# A minibinder for a helical face of an Ammoniphilus DUF2521 protein

The surface in question is a mostly helical patch on a DUF2521 family protein from Ammoniphilus. It brings together two stretches far apart in sequence, mixing methionines, tyrosines and other greasy side chains with acids and lysines. Every structure and outcome here is computed, and none has been tested experimentally.

The target, possibly a single domain of the protein: MEDNIVSFEKLAVDRHEALQKKALYGIDSQELNKYYEAVVKDTIEHFSFLQKYLAEEFLGDTVIDCFTMGIKASKLRLDGKSVEDIEYVYSHDLQESLAQLSQRHQLYQFLRELDVYSLSMMAEDLGGKWFRKGILYGEKQRKMRLM

The starting binder, 94 residues long: MSAERIRLFLGLVQEFIKFLEKKRDSDSEAVATFMKRFAAFIAGYLENNGDSERAEFLRSVDFSDLDAREEVIEALEEVYDDYAELLEEAEEEE

Predicted complex (target, then binder):
Amino acid sequence: MEDNIVSFEKLAVDRHEALQKKALYGIDSQELNKYYEAVVKDTIEHFSFLQKYLAEEFLGDTVIDCFTMGIKASKLRLDGKSVEDIEYVYSHDLQESLAQLSQRHQLYQFLRELDVYSLSMMAEDLGGKWFRKGILYGEKQRKMRLM
Amino acid sequence: MSAERIRLFLGLVQEFIKFLEKKRDSDSEAVATFMKRFAAFIAGYLENNGDSERAEFLRSVDFSDLDAREEVIEALEEVYDDYAELLEEAEEEE
């Protein structure tokens, strides 16, 4: 049984499971956790308990939004566009989505400016990666329907 | 460049050095691509400040090459020292 004083690692795992349940079934929780352990965990190590929770919520929403946008963009694969071409076409939309998420999460109210930049760099990296994964997942789903 | 912006930049350079040191031996592709993004951010700041040579160096690095990461740490330490002197000057002038 868990309460408000559980470890940060437990909250991160619970957060990831919730994101997976809210996201399309195509998001691989093991890949997402690998990214968290490789990049996010050490970068936000100095954040307070509340700041870590808010950062993880923001990054989770980033993954969901970018993966979903990738699925929508995958129709261009059926038109013969390369993944790289699609990434170029959507580069502005991706940046706009991340800016709106940052504003919605009010990051500057809870984080130092330096930490907002660090978190934003993680969001851009994470968002680009999961946008690409969304394209590939959406293409696979669309091709399966055509079969 | 204002003293406030130089302080922010120095903080970002320090964070990148710390990340490079903590992940010195990591063979993770995710780590390498994040390092490339961080380096590009620092390079943009350097370019805007007229430091095109070090900006070009940072943009050219292959972070999957572990020896190249050490070269970046050394370059960033020099960047830090140079901009720390600029910060002292900016804090005295207004």

This binder begins without a reliable pose on the target. Each step mutates the running best and is compared with it.

## The binder's first and second helices

Q: Is the predicted effect of Phe34Ile with Arg37Lys on affinity positive, negative or null?

A: Negative. These helix 2 mutations trade a ring for a branched chain and one positive group for another. Neither version docks convincingly, so no contact explains the drop. The starting binder stays.

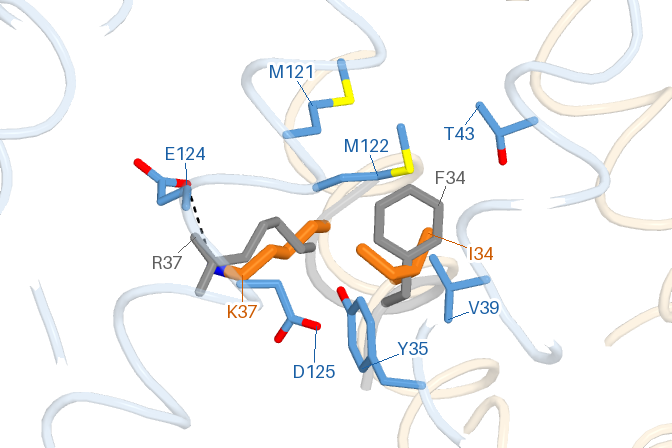
Phe34Ile and Arg37Lys near target Val39, Met121, Glu124 and Asp125, with old side chains gray, new ones orange and target residues blue. Only one of the repeated predictions is pictured each time, with dashes for its possible hydrogen bonds; the description keeps to bonds found in a majority of the models.

Q: Is the Leu12Met, Lys23Val variant predicted to bind less or more avidly than the running best?

A: Less avidly. Helix 1 gains a more flexible hydrophobic side chain and loses a charge. The pose remains uncertain, and the pair is dropped.

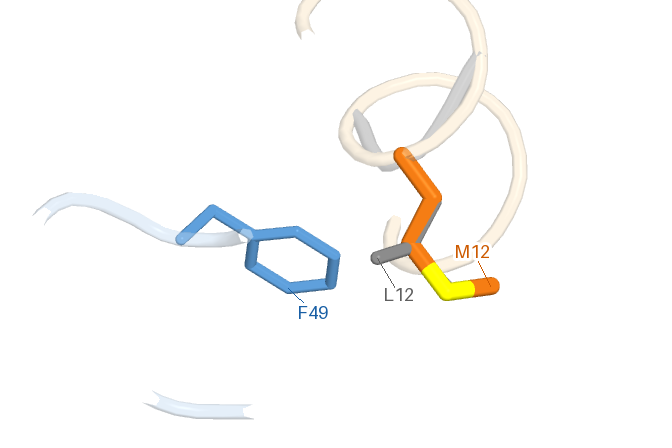
Leu12Met with target Phe49, the old binder overlaid on the new pose.

Q: Does Leu8Glu hurt or help modelled binding?

A: It hurts. An acid replaces a hydrophobic residue in helix 1, but there are no trustworthy contacts to interpret. Leu8 stays.

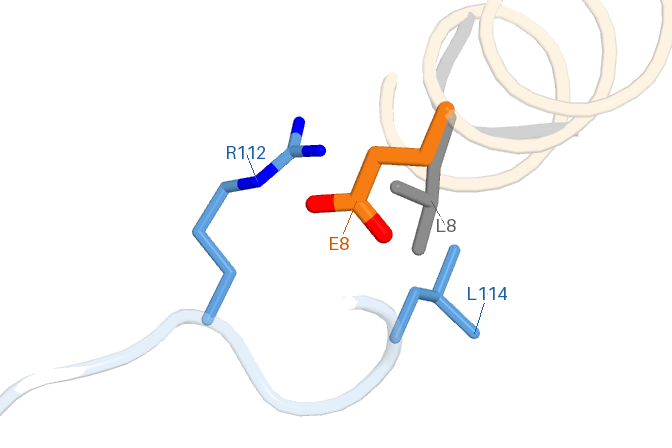
Leu8Glu with target Arg112 and Leu114, the old binder overlaid on the new pose.

Q: What happens to predicted binding when the binder carries Arg37Asn?

A: It probably deteriorates. This helix 2 side chain becomes short and neutral, and the binder still has no settled placement to tell us why that matters. Arg37 stays.

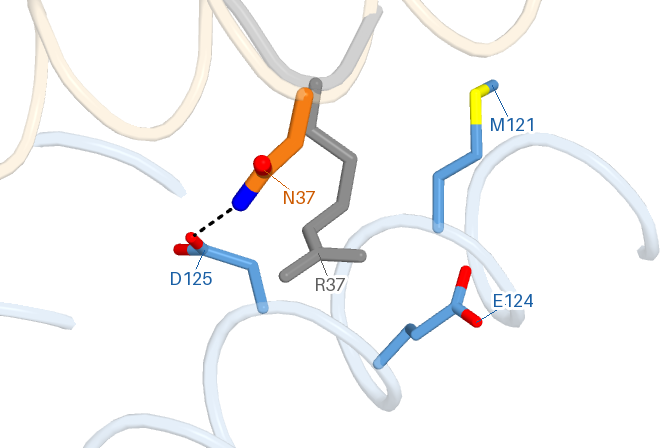
Arg37Asn beside target Met121, Glu124 and Asp125.

Q: Is the computed effect of Lys23Leu with Thr33Lys positive, negative or null?

A: Negative. Helix 1 loses a lysine and helix 2 gains one. With the pose still unresolved, the cause is unclear, and neither is kept.

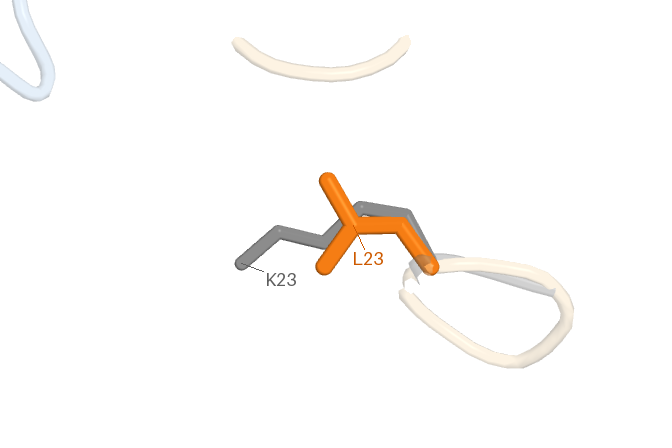
Lys23Leu, with the old binder overlaid on the new pose and no target residue close enough to draw.

## Along helix 2 and the loop before it

Q: Should we expect the Ala30Asp variant to bind less or more avidly than the running best?

A: Far more avidly, and the model now gives a confident pose. Asp30, early in helix 2, rests against the target's Tyr35 and forms a salt bridge with its Lys129. Alanine cannot pair with a charge, so the new bridge plausibly helps fix the binder in one orientation. This variant becomes the running best.

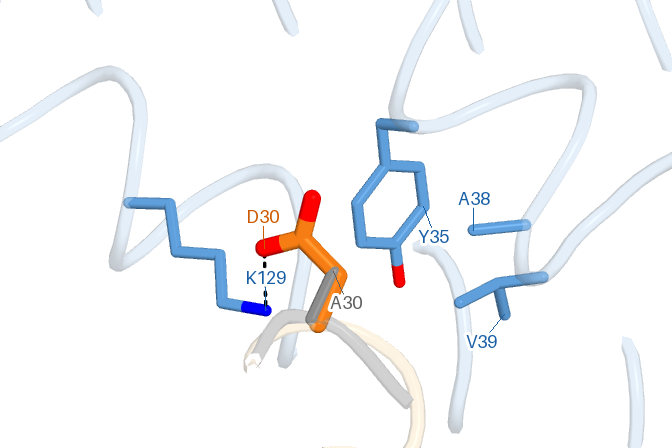
Ala30Asp among target Tyr35, Ala38, Val39 and Lys129.

Q: Does Phe41Tyr hurt or help predicted binding?

A: Neither. Further along helix 2, Phe41 lies against target Tyr117 and Met121. Tyrosine keeps the Met121 contact and both touches and hydrogen-bonds to target Glu124, but gives up Tyr117. Gain and loss may cancel, and Phe41 stays.

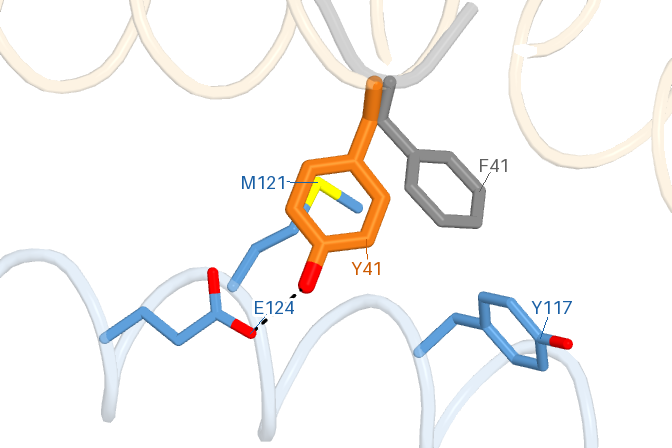
Phe41Tyr beside target Tyr117, Met121 and Glu124.

Q: What happens to modelled binding with Lys23Val?

A: It probably deteriorates sharply. From helix 1, Lys23 hydrogen-bonds to the backbone of target Ala38 and lies against target Asp42, forming a salt bridge. Valine, short and uncharged, only grazes them. The binder's Lys22 picks up a hydrogen bond to the Asp42 backbone, apparently poor compensation. Lysine's reach and charge seem to matter here, so Lys23 stays.

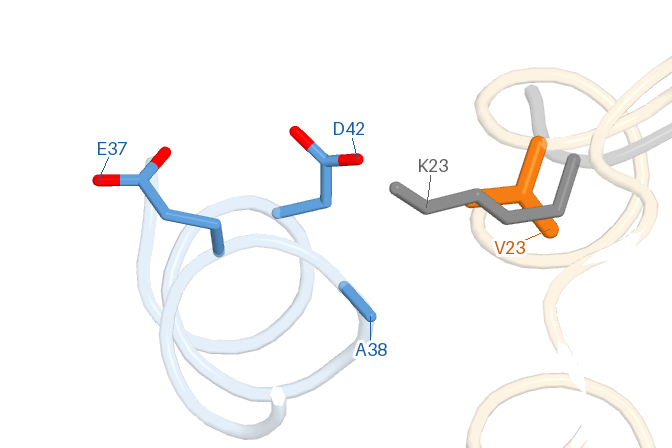
Lys23Val near target Glu37, Ala38 and Asp42.

Q: Is the predicted effect of Ser28Asp on affinity positive, negative or null?

A: Negative. Ser28, in the loop before helix 2, only brushes target Ala38, while aspartate makes a salt bridge with target Lys34. The contacts do not explain the loss, though exposed salt bridges often add little because water already satisfies both charges. Ser28 stays.

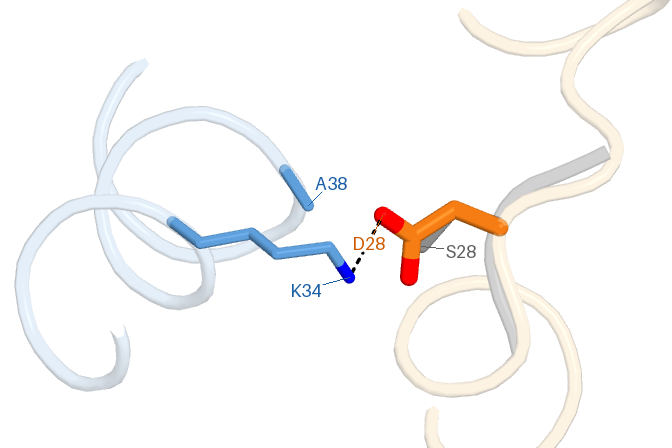
Ser28Asp with target Lys34 and Ala38.

## The target's helix from Glu113 to Lys129

Q: Is the Leu12Ile variant predicted to bind less or more avidly than the running best?

A: Less avidly. Both side chains reach from helix 1 to target Leu114 and Tyr117, so the partners offer no explanation. Isoleucine branches closer to the backbone and may suit the helix or the space less well. Leu12 stays.

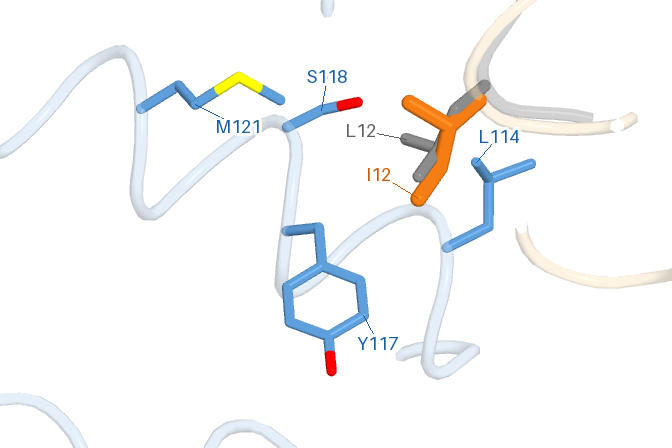
Leu12Ile beside target Leu114, Tyr117, Ser118 and Met121.

Q: Do Leu8Lys and Thr33Gly together hurt or help computed binding?

A: They hurt badly. Leu8 nestles against target Glu113, Leu114 and Tyr117. Lysine forms a salt bridge with Glu113 but abandons the other two. In helix 2, Thr33 hydrogen-bonds to target Lys129, whereas glycine barely reaches target Asp125 and tends to loosen helices. The binder's Phe19 also loses its packing on target Val39. Either mutation could be responsible, and both are discarded.

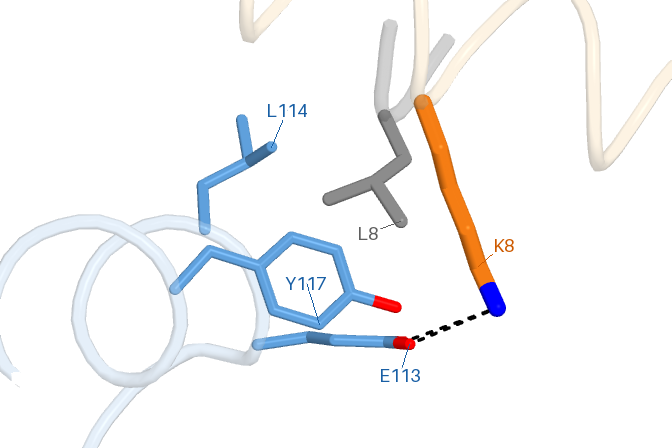
Leu8Lys with target Glu113, Leu114 and Tyr117.

Q: What happens to predicted binding when the binder carries Arg37Val?

A: It probably improves. Arg37 lies across target Met121, Glu124 and Asp125 and forms salt bridges with the acids. Valine keeps only the packing on Met121 and Asp125, and Phe19 slips off target Val39. The gain is not obvious from these contacts. Perhaps a compact hydrophobic group sits more easily beside methionine than a long charged one. Shortness alone may not suffice, since polar asparagine fared worse, though before there was a reliable pose. Val37 joins Asp30 in the running best.

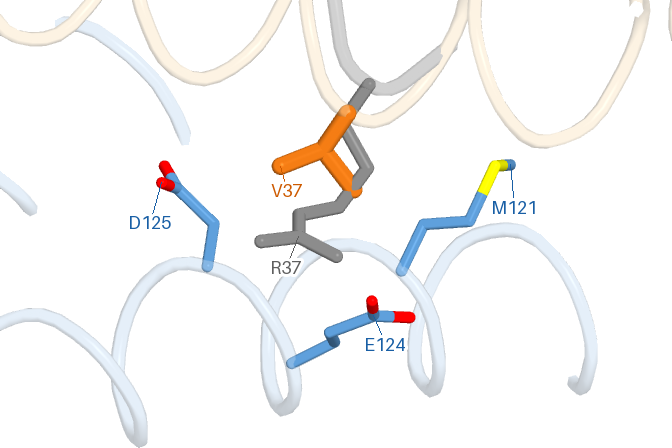
Arg37Val against target Met121, Glu124 and Asp125.

## Around the target's Val39 and Asp42

Q: Is the modelled effect of Phe19Leu with Lys22Ala positive, negative or null?

A: Null, more or less. In helix 1, Phe19 skims target Ala38, Val39 and Thr43, while Lys22 rests on target Asp42 and forms salt bridges with it and Glu45. Neither replacement holds a lasting contact. Helix 2 gains some: Thr33 against target Lys129, Val37 against target Glu124, and a hydrogen bond from the Phe34 backbone to target Asp125. The lost contacts may be minor, or offset by these. The running best is unchanged.

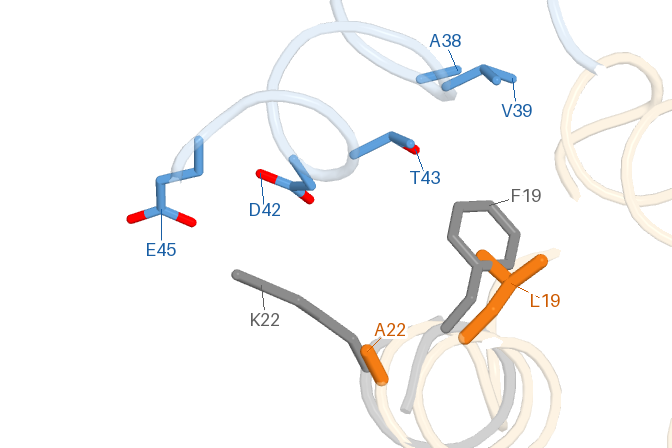
Phe19Leu and Lys22Ala near target Ala38, Val39, Asp42, Thr43 and Glu45.

Q: Should we expect the Gly11Ala, Phe34Arg variant to bind less or more avidly than the running best?

A: Far less avidly, and the confident pose disappears. Gly11 in helix 1 only just touches target Leu114, but Phe34 in helix 2 sits among target Val39, Met121, Met122 and Asp125. Putting a charge in that largely greasy hollow is the likelier problem, although alanine could also crowd Leu114. The step cannot separate them, and neither is kept.

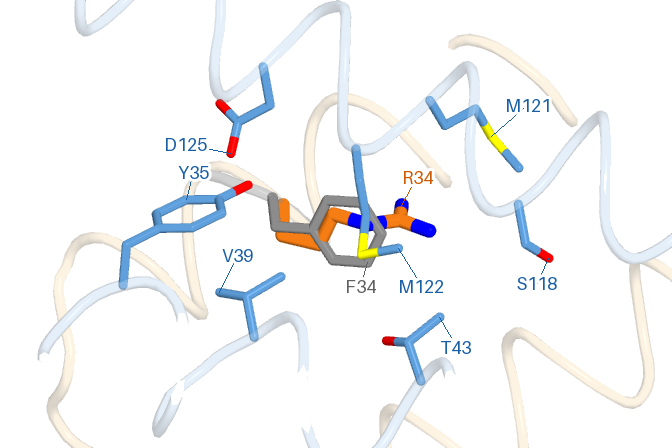
Phe34Arg among target Tyr35, Val39, Met121, Met122 and Asp125.

Q: Does Lys22Arg hurt or help predicted binding?

A: Neither. Arginine still leans on target Asp42 but lacks lysine's salt bridges to Asp42 and Glu45, while the binder's Val37 gains contact with target Glu124. Together with the alanine result, this suggests a tolerant position. Lys22 stays.

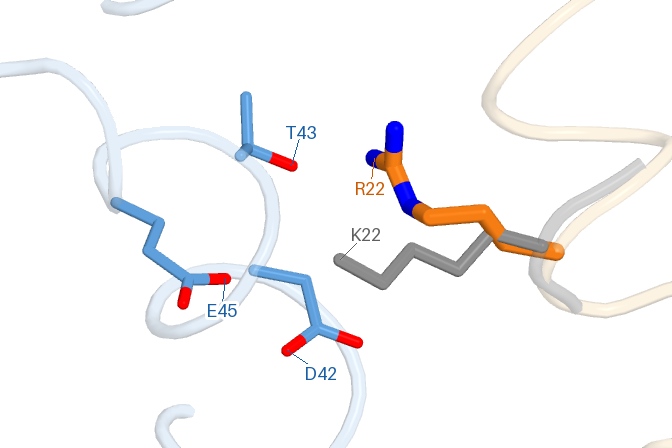
Lys22Arg beside target Asp42, Thr43 and Glu45.

## Either side of the target's Tyr117

Q: What happens to computed binding when the binder carries Ala40Arg and Phe41Tyr?

A: It probably improves. Ala40, in helix 2, has no consistent partner, whereas arginine reaches target Glu124 for a salt bridge. Tyr41 hydrogen-bonds to the same acid and this time retains phenylalanine's packing on both target Tyr117 and Met121. Thr33 also settles against target Lys129, and the Phe34 backbone bonds to target Asp125.

Tyrosine alone made no clear difference earlier, which points toward the arginine. But that binder still had Arg37, and Arg40 is never tested alone, so the credit belongs to the pair. Both enter the running best.

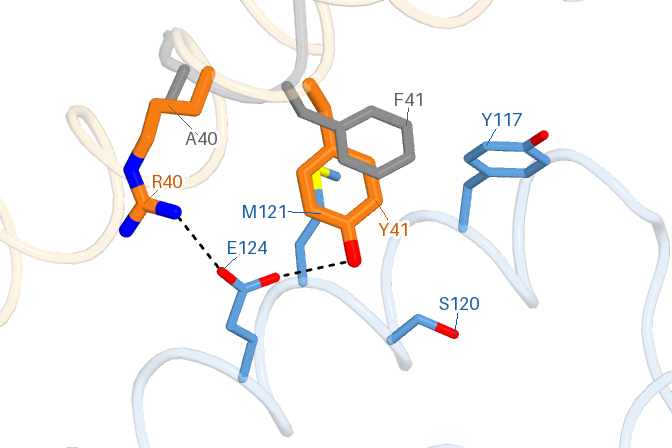
Ala40Arg and Phe41Tyr with target Tyr117, Ser120, Met121 and Glu124.

Q: Is the predicted effect of Leu8Gln with Leu12His on affinity positive, negative or null?

A: Negative. His12 keeps leucine's contacts with target Leu114 and Tyr117, but Gln8 loses them and merely grazes target Glu113. Also gone are Lys22's salt bridge to target Asp42 and the Phe34 backbone bond to target Asp125. The binder's Glu4 no longer sits near the like-charged Glu113, a relief that seems insufficient. Polar side chains probably cover this hydrophobic patch less well, though the two mutations cannot be judged separately. Both leucines stay.

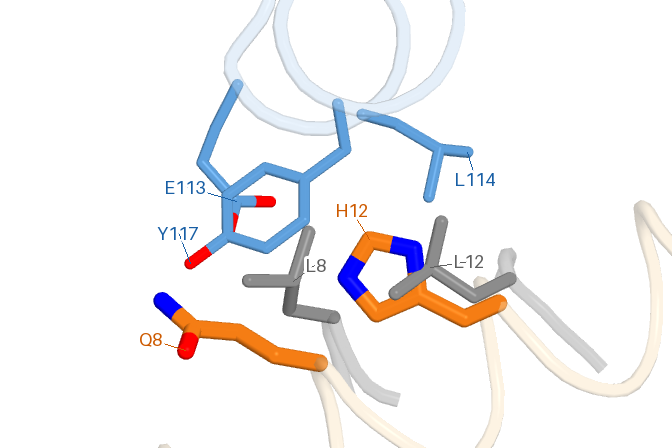
Leu8Gln and Leu12His beside target Glu113, Leu114 and Tyr117.

## The whole interface

The best design overall carries Ala30Asp, Arg37Val, Ala40Arg and Phe41Tyr. It has a confident modelled interface and is predicted to bind far better than the starting binder.

Its sequence: MSAERIRLFLGLVQEFIKFLEKKRDSDSEDVATFMKVFARYIAGYLENNGDSERAEFLRSVDFSDLDAREEVIEALEEVYDDYAELLEEAEEEE

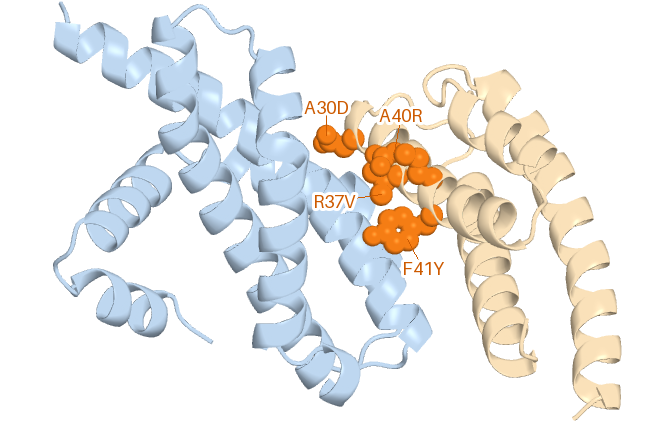
The whole final complex, with the target pale blue, the binder pale orange and side chains that differ from the start as orange spheres.

The predictions favor a hydrophobic center. Binder Phe34 occupies the hollow at target Val39, Met121 and Met122, while compact Val37, Phe38 and Tyr41 gather around Met121. Binder Leu8 and Leu12 cover target Leu114 and Tyr117, and Val31 covers target Ala38.

Around that center, they favor well-placed polar groups: an acid at binder position 30 for target Lys129, Thr33 bonding to target Asp125 and Lys129, lysine at 23 for target Asp42 and the Ala38 backbone, and Arg40 with Tyr41 for target Glu124. Binder positions 19 and 22 look more forgiving.

The modelled outcomes argue against shortening Lys23 to valine or swapping Leu12 for isoleucine. They also caution against charged or polar residues at binder positions 8 and 34, though that evidence comes mostly from paired mutations. Finally, avoid choosing a residue for its salt bridge alone: Asp28 adds one and lowers predicted binding, while Val37 gives up arginine's and raises it.